# Substitutions in a nanobody against FabG

The target is bacterial 3-oxoacyl-[acyl-carrier-protein] reductase, FabG.

Target sequence: MNLGLSGRRAAVAAASSGLGLAAARALAAEGARVAICGRDRERLGAAVRSLGDGARGVIADVGTPEGATAFVREAQDALGGVDVLVTNAGGPPPGGFATTPLDAYHAALDLNLMSTVAMCRAAVPAMQERGWGRVVAITSITVRQPIPTMILSNTARAGATGFLKTLALEVAKDGVTVNSLLPGFHATERLRTLRGGDWDKVAGEIPAGRVGDPADFGSFVAFLCSEQARFVTGSAIPVDGGEYAGLL

Starting nanobody, numbered sequentially along the chain: EVQLVESGGGLVQPGGSLTLSCAASGSTSGIDDMAWYRQAPGKKRELVAGISIDGSTLYMDSVKGRFTISRDNAKNSVYLQMNSLRAEDTAVYYCAADVLLRGSIFKAKLYWGQGTLVTVSS

Structure prediction before any mutation:
Amino acid sequence: MNLGLSGRRAAVAAASSGLGLAAARALAAEGARVAICGRDRERLGAAVRSLGDGARGVIADVGTPEGATAFVREAQDALGGVDVLVTNAGGPPPGGFATTPLDAYHAALDLNLMSTVAMCRAAVPAMQERGWGRVVAITSITVRQPIPTMILSNTARAGATGFLKTLALEVAKDGVTVNSLLPGFHATERLRTLRGGDWDKVAGEIPAGRVGDPADFGSFVAFLCSEQARFVTGSAIPVDGGEYAGLL
Amino acid sequence: EVQLVESGGGLVQPGGSLTLSCAASGSTSGIDDMAWYRQAPGKKRELVAGISIDGSTLYMDSVKGRFTISRDNAKNSVYLQMNSLRAEDTAVYYCAADVLLRGSIFKAKLYWGQGTLVTVSS
């Protein structure tokens, strides 16, 4: 299957490790030219080397709107434009209502809502002018089913989902699709350092009977960016082995 | 079960520095994001700083620029470097970790340490 991604220019945020890196790898494997960002120079350098000769790295902190905007602008300069935007960022700290001060919400909104808004504002107008674009936001399955320990993440990522849906409806006429992926538990490099037991035990509550493979997640990002996916927009798609049990 | 043990608290003069440490033990494979909280006398326990497993950090305005959170995933440990301490920073400091139970995101549970006292006074 030819996804039509050869020569497309992709900016993948917070992609020096984890699911962001998996997305960058899958896009590069399909022939896209990829720019990634991260805050750690050595980890970013290693990630860029693993993506092939044409890949570019940008030191940026997408946890601020300014850093998020700067990443996209630098990617546009390095690649000559951006056709595919994958938004991604780290998560805010855990906590509940009684223990979360009011100002923590501003920081969490910057990290997981305004980062996406800023990157889209920087990238999407040029996609509209060219009549082709792809936005994929990596969020979390907790957008569908919030968990009590993550009030900040729940709030920010649900807000981001509202923004993404609204954007999708407005830009669809311009050949731009906007979707989010809602990952469940995946076996990323970060989790390998914390692994003390059998993955079968860790996956016991997941209907698929396994944790997600980051490479498979990245392949699905690449498919959502394909020509074949041009009719898929405005969607928030679980990638969780069936862990979310709601019908819709 | 996960156990979290804080250390490094003590008495310090205004303007001074302390480093808090928190070590996790037990069933640590499910540990995800970690944070420091504090509880001043007569106040609610409130977030101070957080760090994701991939190193993304978040700070409350009252400590931003003075405190630095870091973690060592290999040691299952989180640290809080506290500089330019003020009397208002006097509190019991708690380490917290979000732990995925049986691999289920929907069964995540927040675990707490016993706390370590930081007193800032002349």

All structures and binding effects here are computed, not measured, and may be mistaken.

## S104F

This CDR3 substitution makes the modelled interaction much weaker. In the parent, meaning the best design so far, S104 lies against the target's E205 and hydrogen-bonds to its E243. Phenylalanine removes the hydroxyl and adds a bulky ring, probably a poor match for this acidic spot. The variant cannot be placed reliably on FabG, so its new contacts are unknown.

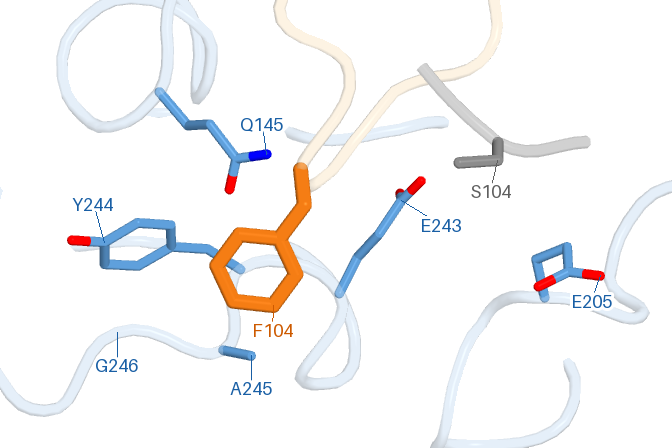
S104F overlaid on the parent's pose, with the old side chain gray, the new one orange, and target residues including E205 and E243 blue. Only one of the repeated predictions is pictured each time, with dashes for its possible hydrogen bonds; some don't hold up in repeat predictions, and the text doesn't count them.

## L110H

With histidine at CDR3 position 110, the modelled interaction weakens sharply. The parent's leucine rests on FabG's P94 and T149. No dependable pose emerges for the variant, but a flat, polar ring plausibly fits the proline and the threonine methyl group less well than a branched hydrocarbon does.

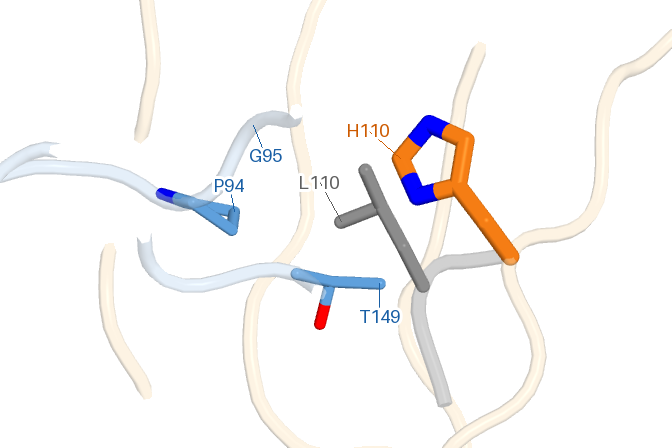
L110H beside target residues P94, G95 and T149.

## S104K

Lysine at nanobody position 104 also gives a far weaker modelled interaction. A positive charge might seem suited to the target's E205 and E243, yet the variant has no trustworthy binding geometry. Together with S104F, this suggests that serine's small size and short hydrogen bond matter more here than opposite charges.

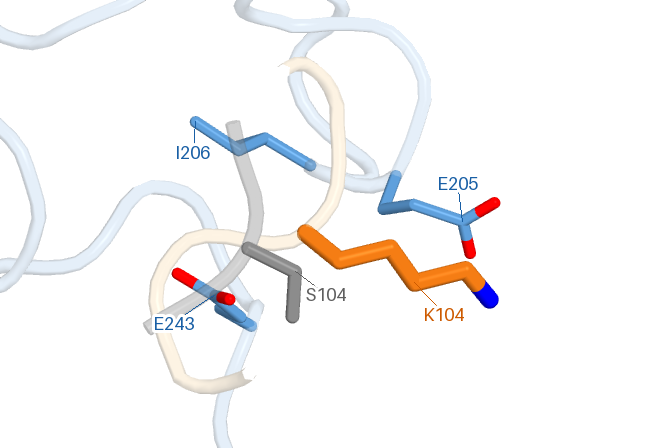
S104K superimposed on the parent's pose, near target residues E205, I206 and E243.

## G103M+S104R+I105F

Changing these adjacent CDR3 residues together weakens the modelled interaction greatly. In the parent, the backbone of G103 hydrogen-bonds to that of FabG's V202. The S104 side chain and I105 backbone bond to target E243, while I105 also touches target T142.

Enlarging all of them may keep the loop from lying close enough for these bonds. The variant's placement is uncertain, however, and no single substitution can be blamed.

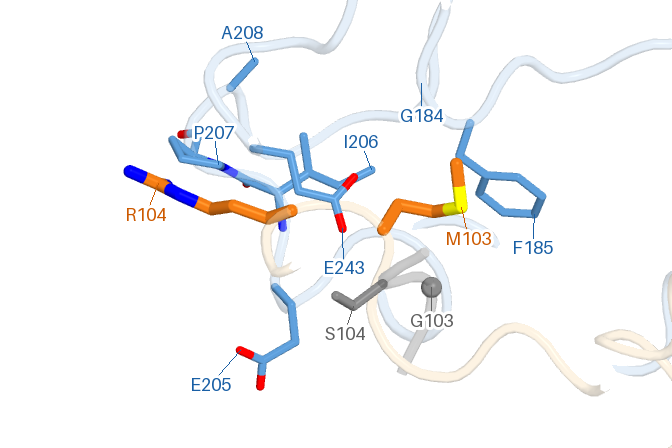
G103M+S104R laid over the parent's pose, with target residues including F185, E205 and E243.

## D98Y

The modelled interaction becomes much weaker when tyrosine replaces D98 in CDR3. Aspartate touches FabG's P94 and hydrogen-bonds to its T149. Tyrosine keeps the proline contact and reaches target M150, but loses T149 altogether. The added hydrophobic surface apparently cannot make up for the lost bond, or the ring is too large for the site.

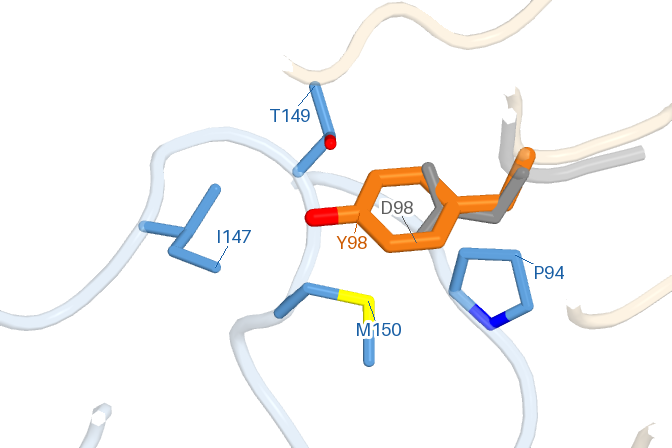
D98Y among target residues P94, I147, T149 and M150.

## S29R+D54E+F106Y

This combination yields a weaker modelled interaction. In CDR1, S29 only grazes FabG's R195. Arginine makes a backbone hydrogen bond to that residue and a salt bridge to target D198, but also approaches the positive charge of target K201. In CDR2, E54 settles against target R190, which D54 only brushed.

In CDR3, Y106 keeps phenylalanine's contacts with FabG's I141, Q145 and E243 but loses I147 and Y244. That loss or the charge repulsion could outweigh the gains, though the effects cannot be separated.

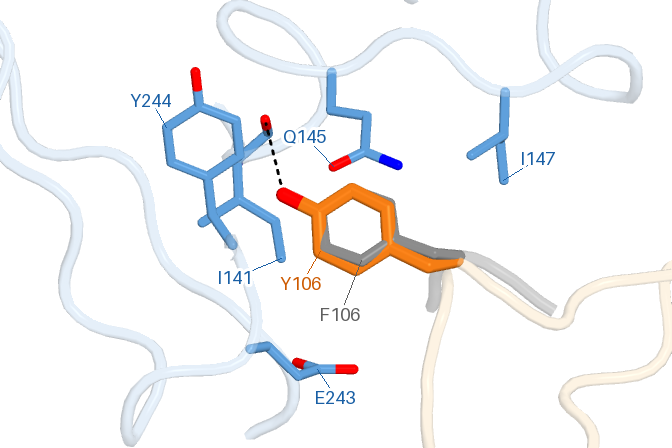
F106Y with target residues I141, Q145, I147, E243 and Y244.

## L110N

Asparagine at nanobody position 110 leaves the modelled interaction far weaker. It branches much as leucine does, but presents a polar amide where leucine offers methyl groups to FabG's P94 and T149. Lost hydrophobic contact is a likely cause, although the predicted complex is too uncertain to show it.

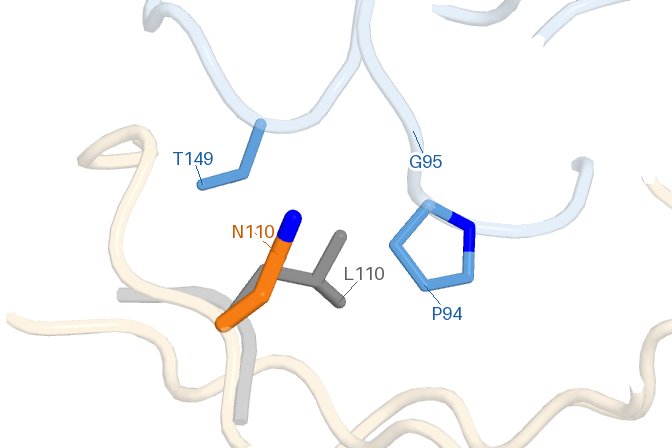
L110N overlaid on the parent's pose beside target residues P94, G95 and T149.

## L110Q

Glutamine at the same position again makes the modelled interaction much weaker. Its extra length does not restore a reliable pose. Histidine, asparagine and glutamine differ in shape but are all polar, which suggests that the target's P94 and T149 favor a nonpolar partner on this side. The starting design remains the parent.

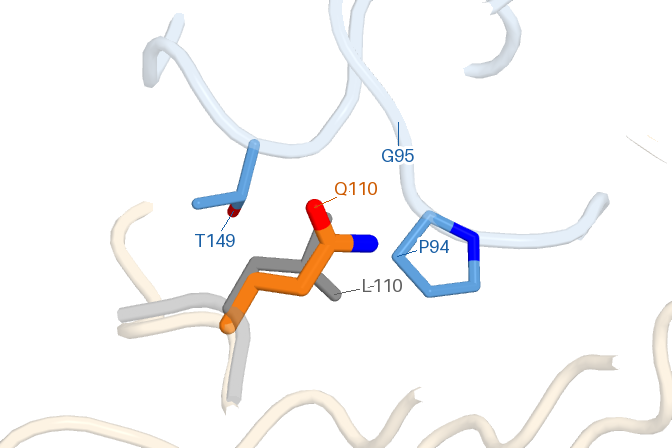
L110Q placed on the parent's pose, with target residues P94, G95 and T149.

## L58M

The modelled interaction gets stronger with methionine at CDR2 position 58. Leucine touches FabG's P92, P93 and A107. Methionine keeps these contacts and extends to A108 and L111 on the target helix. Its longer, flexible chain seems to fill more of this nonpolar surface without giving anything up. The L58M variant becomes the parent.

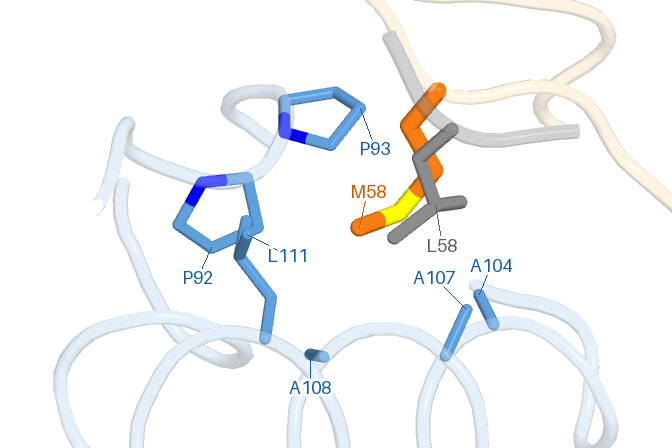
L58M with target residues including P92, P93, A107, A108 and L111.

## I53D

Aspartate at CDR2 position 53 leaves the modelled interaction essentially unchanged. In the current parent, I53 touches FabG's L191 and makes a backbone hydrogen bond to its R190. Aspartate keeps that bond and trades the leucine contact for a salt bridge with the same arginine.

Elsewhere, backbone hydrogen bonds from nanobody I31 to target R195 and from nanobody D54 to target R190 disappear, and the nanobody's R71 ends up near the like-charged R190. Gains and losses appear to cancel, and I53D is not kept.

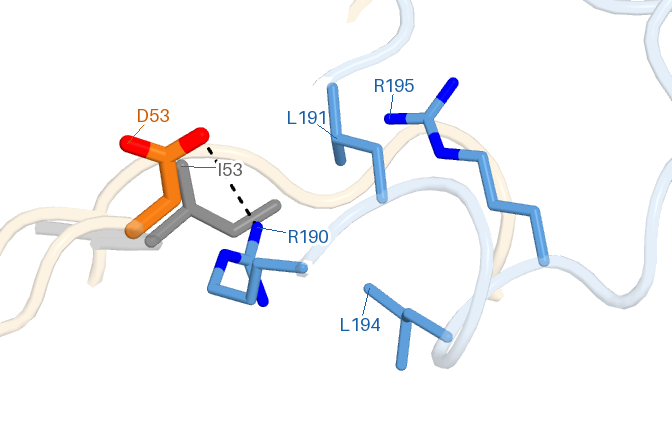
I53D near target residues R190, L191, L194 and R195.

## D33F

A much weaker modelled interaction follows from this CDR1 substitution. D33 touches FabG's P94, and phenylalanine covers its P93 too. Other contacts appear, including a salt bridge from nanobody D32 to target R190. However, the backbone hydrogen bonds of nanobody I31 and D54 are lost, as is the contact between nanobody N73 and target L194.

The ring may displace the surrounding loops, but these mixed changes do not clearly explain so large a drop.

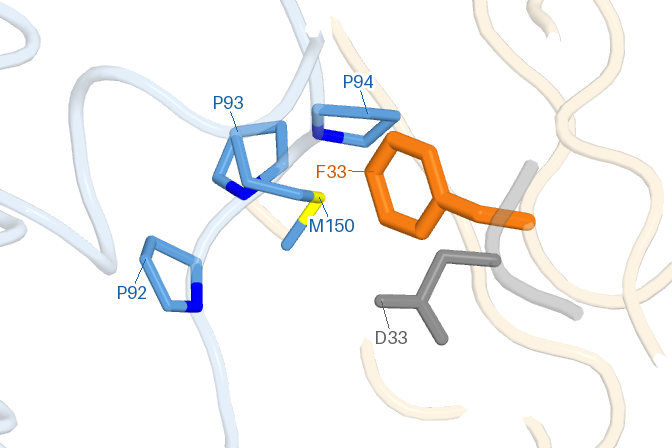
D33F beside target residues P92, P93, P94 and M150.

## I105P

Proline at CDR3 position 105 weakens the modelled interaction. Isoleucine sits against FabG's I141 and T142, with its backbone hydrogen-bonded to target E243. Proline instead touches the target's I147, F185 and E243, and has no backbone NH to donate. The neighboring nanobody S104 also loses its bond to E243, so the cost probably comes from disrupting the hydrogen bonds around that glutamate.

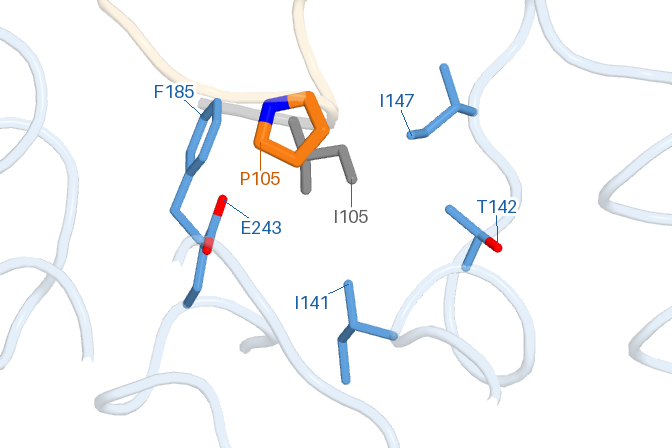
I105P among target residues I141, T142, I147, F185 and E243.

## F106K

The modelled interaction is weaker with lysine at CDR3 position 106. Phenylalanine nestles among FabG's I141, Q145, I147, E243 and Y244, whereas lysine retains only Q145 and forms no salt bridge with E243. Nanobody I105 picks up contacts with Q145 and E243, evidently too little to compensate. The site appears to prefer hydrophobic bulk to charge.

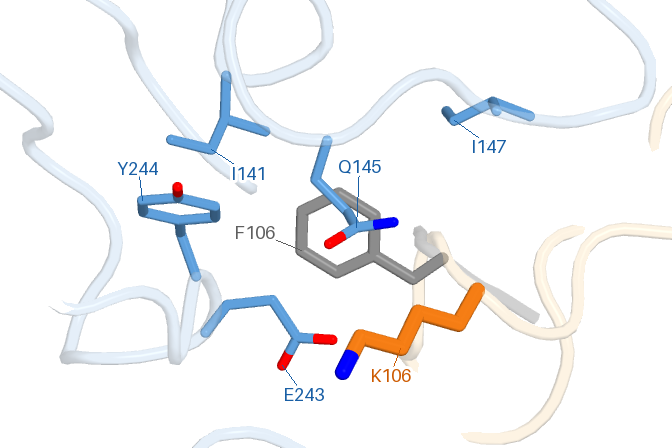
F106K with target residues I141, Q145, I147, E243 and Y244.

## S104Y

Replacing nanobody S104 with tyrosine makes the modelled interaction weaker. The ring touches FabG's E205 and E243, but serine's hydrogen bond to E243 is gone. Target E205 also loses its contact with nanobody R102 and its salt bridge with nanobody K107. A hydroxyl alone seems insufficient: as with the other larger residues tried here, size is the likely problem.

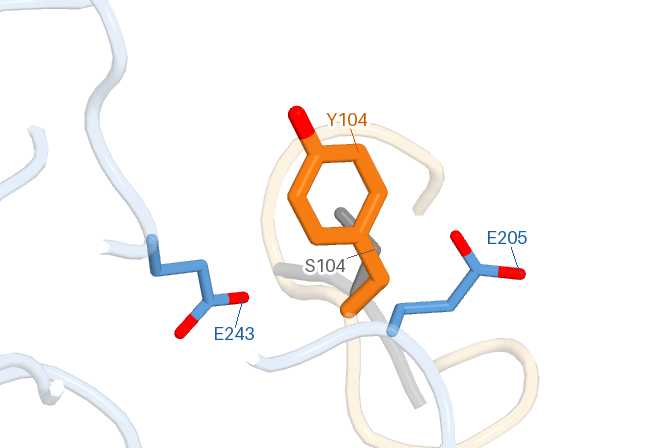
S104Y next to target residues E205 and E243.

## S56Y+D98Q+R102S

Together, these substitutions strengthen the modelled interaction. In CDR2, S56 hardly reaches FabG's G90, while tyrosine lies against the target's R39 and L111. In CDR3, Q98 preserves the contact with target P94 and the hydrogen bond to target T149, and also touches target M150. Nanobody S102 stays against target E205, though without the backbone hydrogen bond that R102 made.

Unlike tyrosine at position 98, glutamine reaches the methionine while keeping the bond to threonine. That may help, as may the added surface of Y56, but no substitution is tested alone. All three join L58M in the parent.

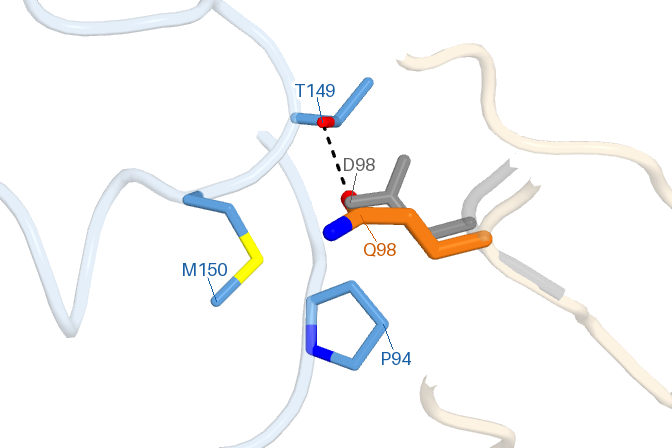
D98Q with target residues P94, T149 and M150.

## F106L

Leucine at CDR3 position 106 makes the modelled interaction stronger. It gives up phenylalanine's contact with FabG's I147, keeps I141, Q145, E243 and Y244, and adds T142 and a backbone hydrogen bond to E243.

Nearby, nanobody I105 exchanges target T142 for G184, and nanobody S102 gains target G204. A smaller side chain that is still hydrophobic may let the loop settle more closely. F106L is carried forward.

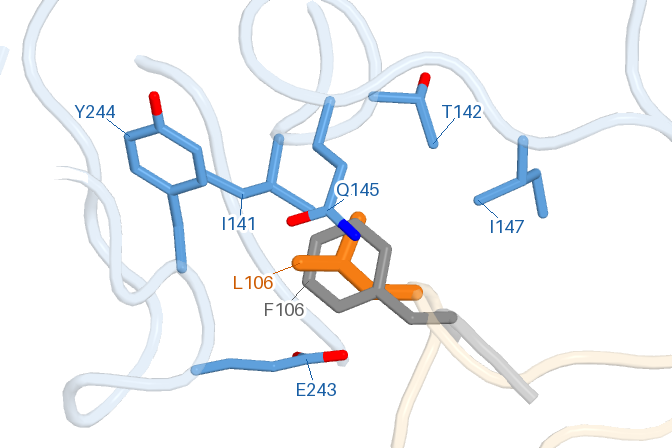
F106L among target residues I141, T142, Q145, I147, E243 and Y244.

## S56Y+L58M+D98Q+R102S+F106L

The best design overall combines these substitutions. Its modelled interaction is much stronger than that of the starting nanobody, and its interface is predicted with confidence.

Final sequence: EVQLVESGGGLVQPGGSLTLSCAASGSTSGIDDMAWYRQAPGKKRELVAGISIDGYTMYMDSVKGRFTISRDNAKNSVYLQMNSLRAEDTAVYYCAAQVLLSGSILKAKLYWGQGTLVTVSS

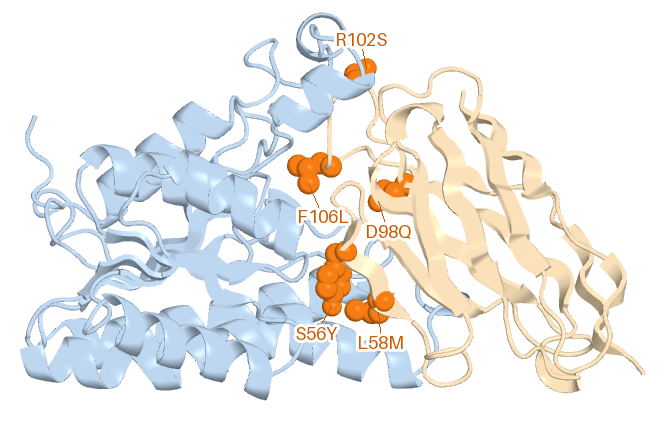
The whole final complex, with FabG pale blue, the nanobody pale orange, and side chains that differ from the start as orange spheres.

## What the predictions favor against FabG

The predictions favor a CDR3 that lies close to the target's E243, bonding to it through a small serine at 104 and the backbone at 105 and 106. Nanobody position 106 suits a hydrophobic side chain, with leucine preferred to phenylalanine. Nanobody K107 pairs with target E205, although no alternative is tested there.

Around FabG's P94 and T149, the favored nanobody has leucine at 110, aspartate at 33 and a hydrogen-bonding residue such as glutamine or aspartate at 98. Methionine at 58 suits the nonpolar patch formed by target P92, P93 and A107. Tyrosine at 56 extends the interface to target R39 and L111, though it is supported only in combination. The nanobody's framework residues Y37, E46, L47 and M60 also contact FabG, but are never varied.

The changes to avoid in the nanobody, on these predictions, are large side chains at 104, proline at 105, lysine at 106, polar residues at 110 and aromatic rings at 33 or 98. Added contacts look most useful when the hydrogen bonds to the target's E243 and T149 stay intact.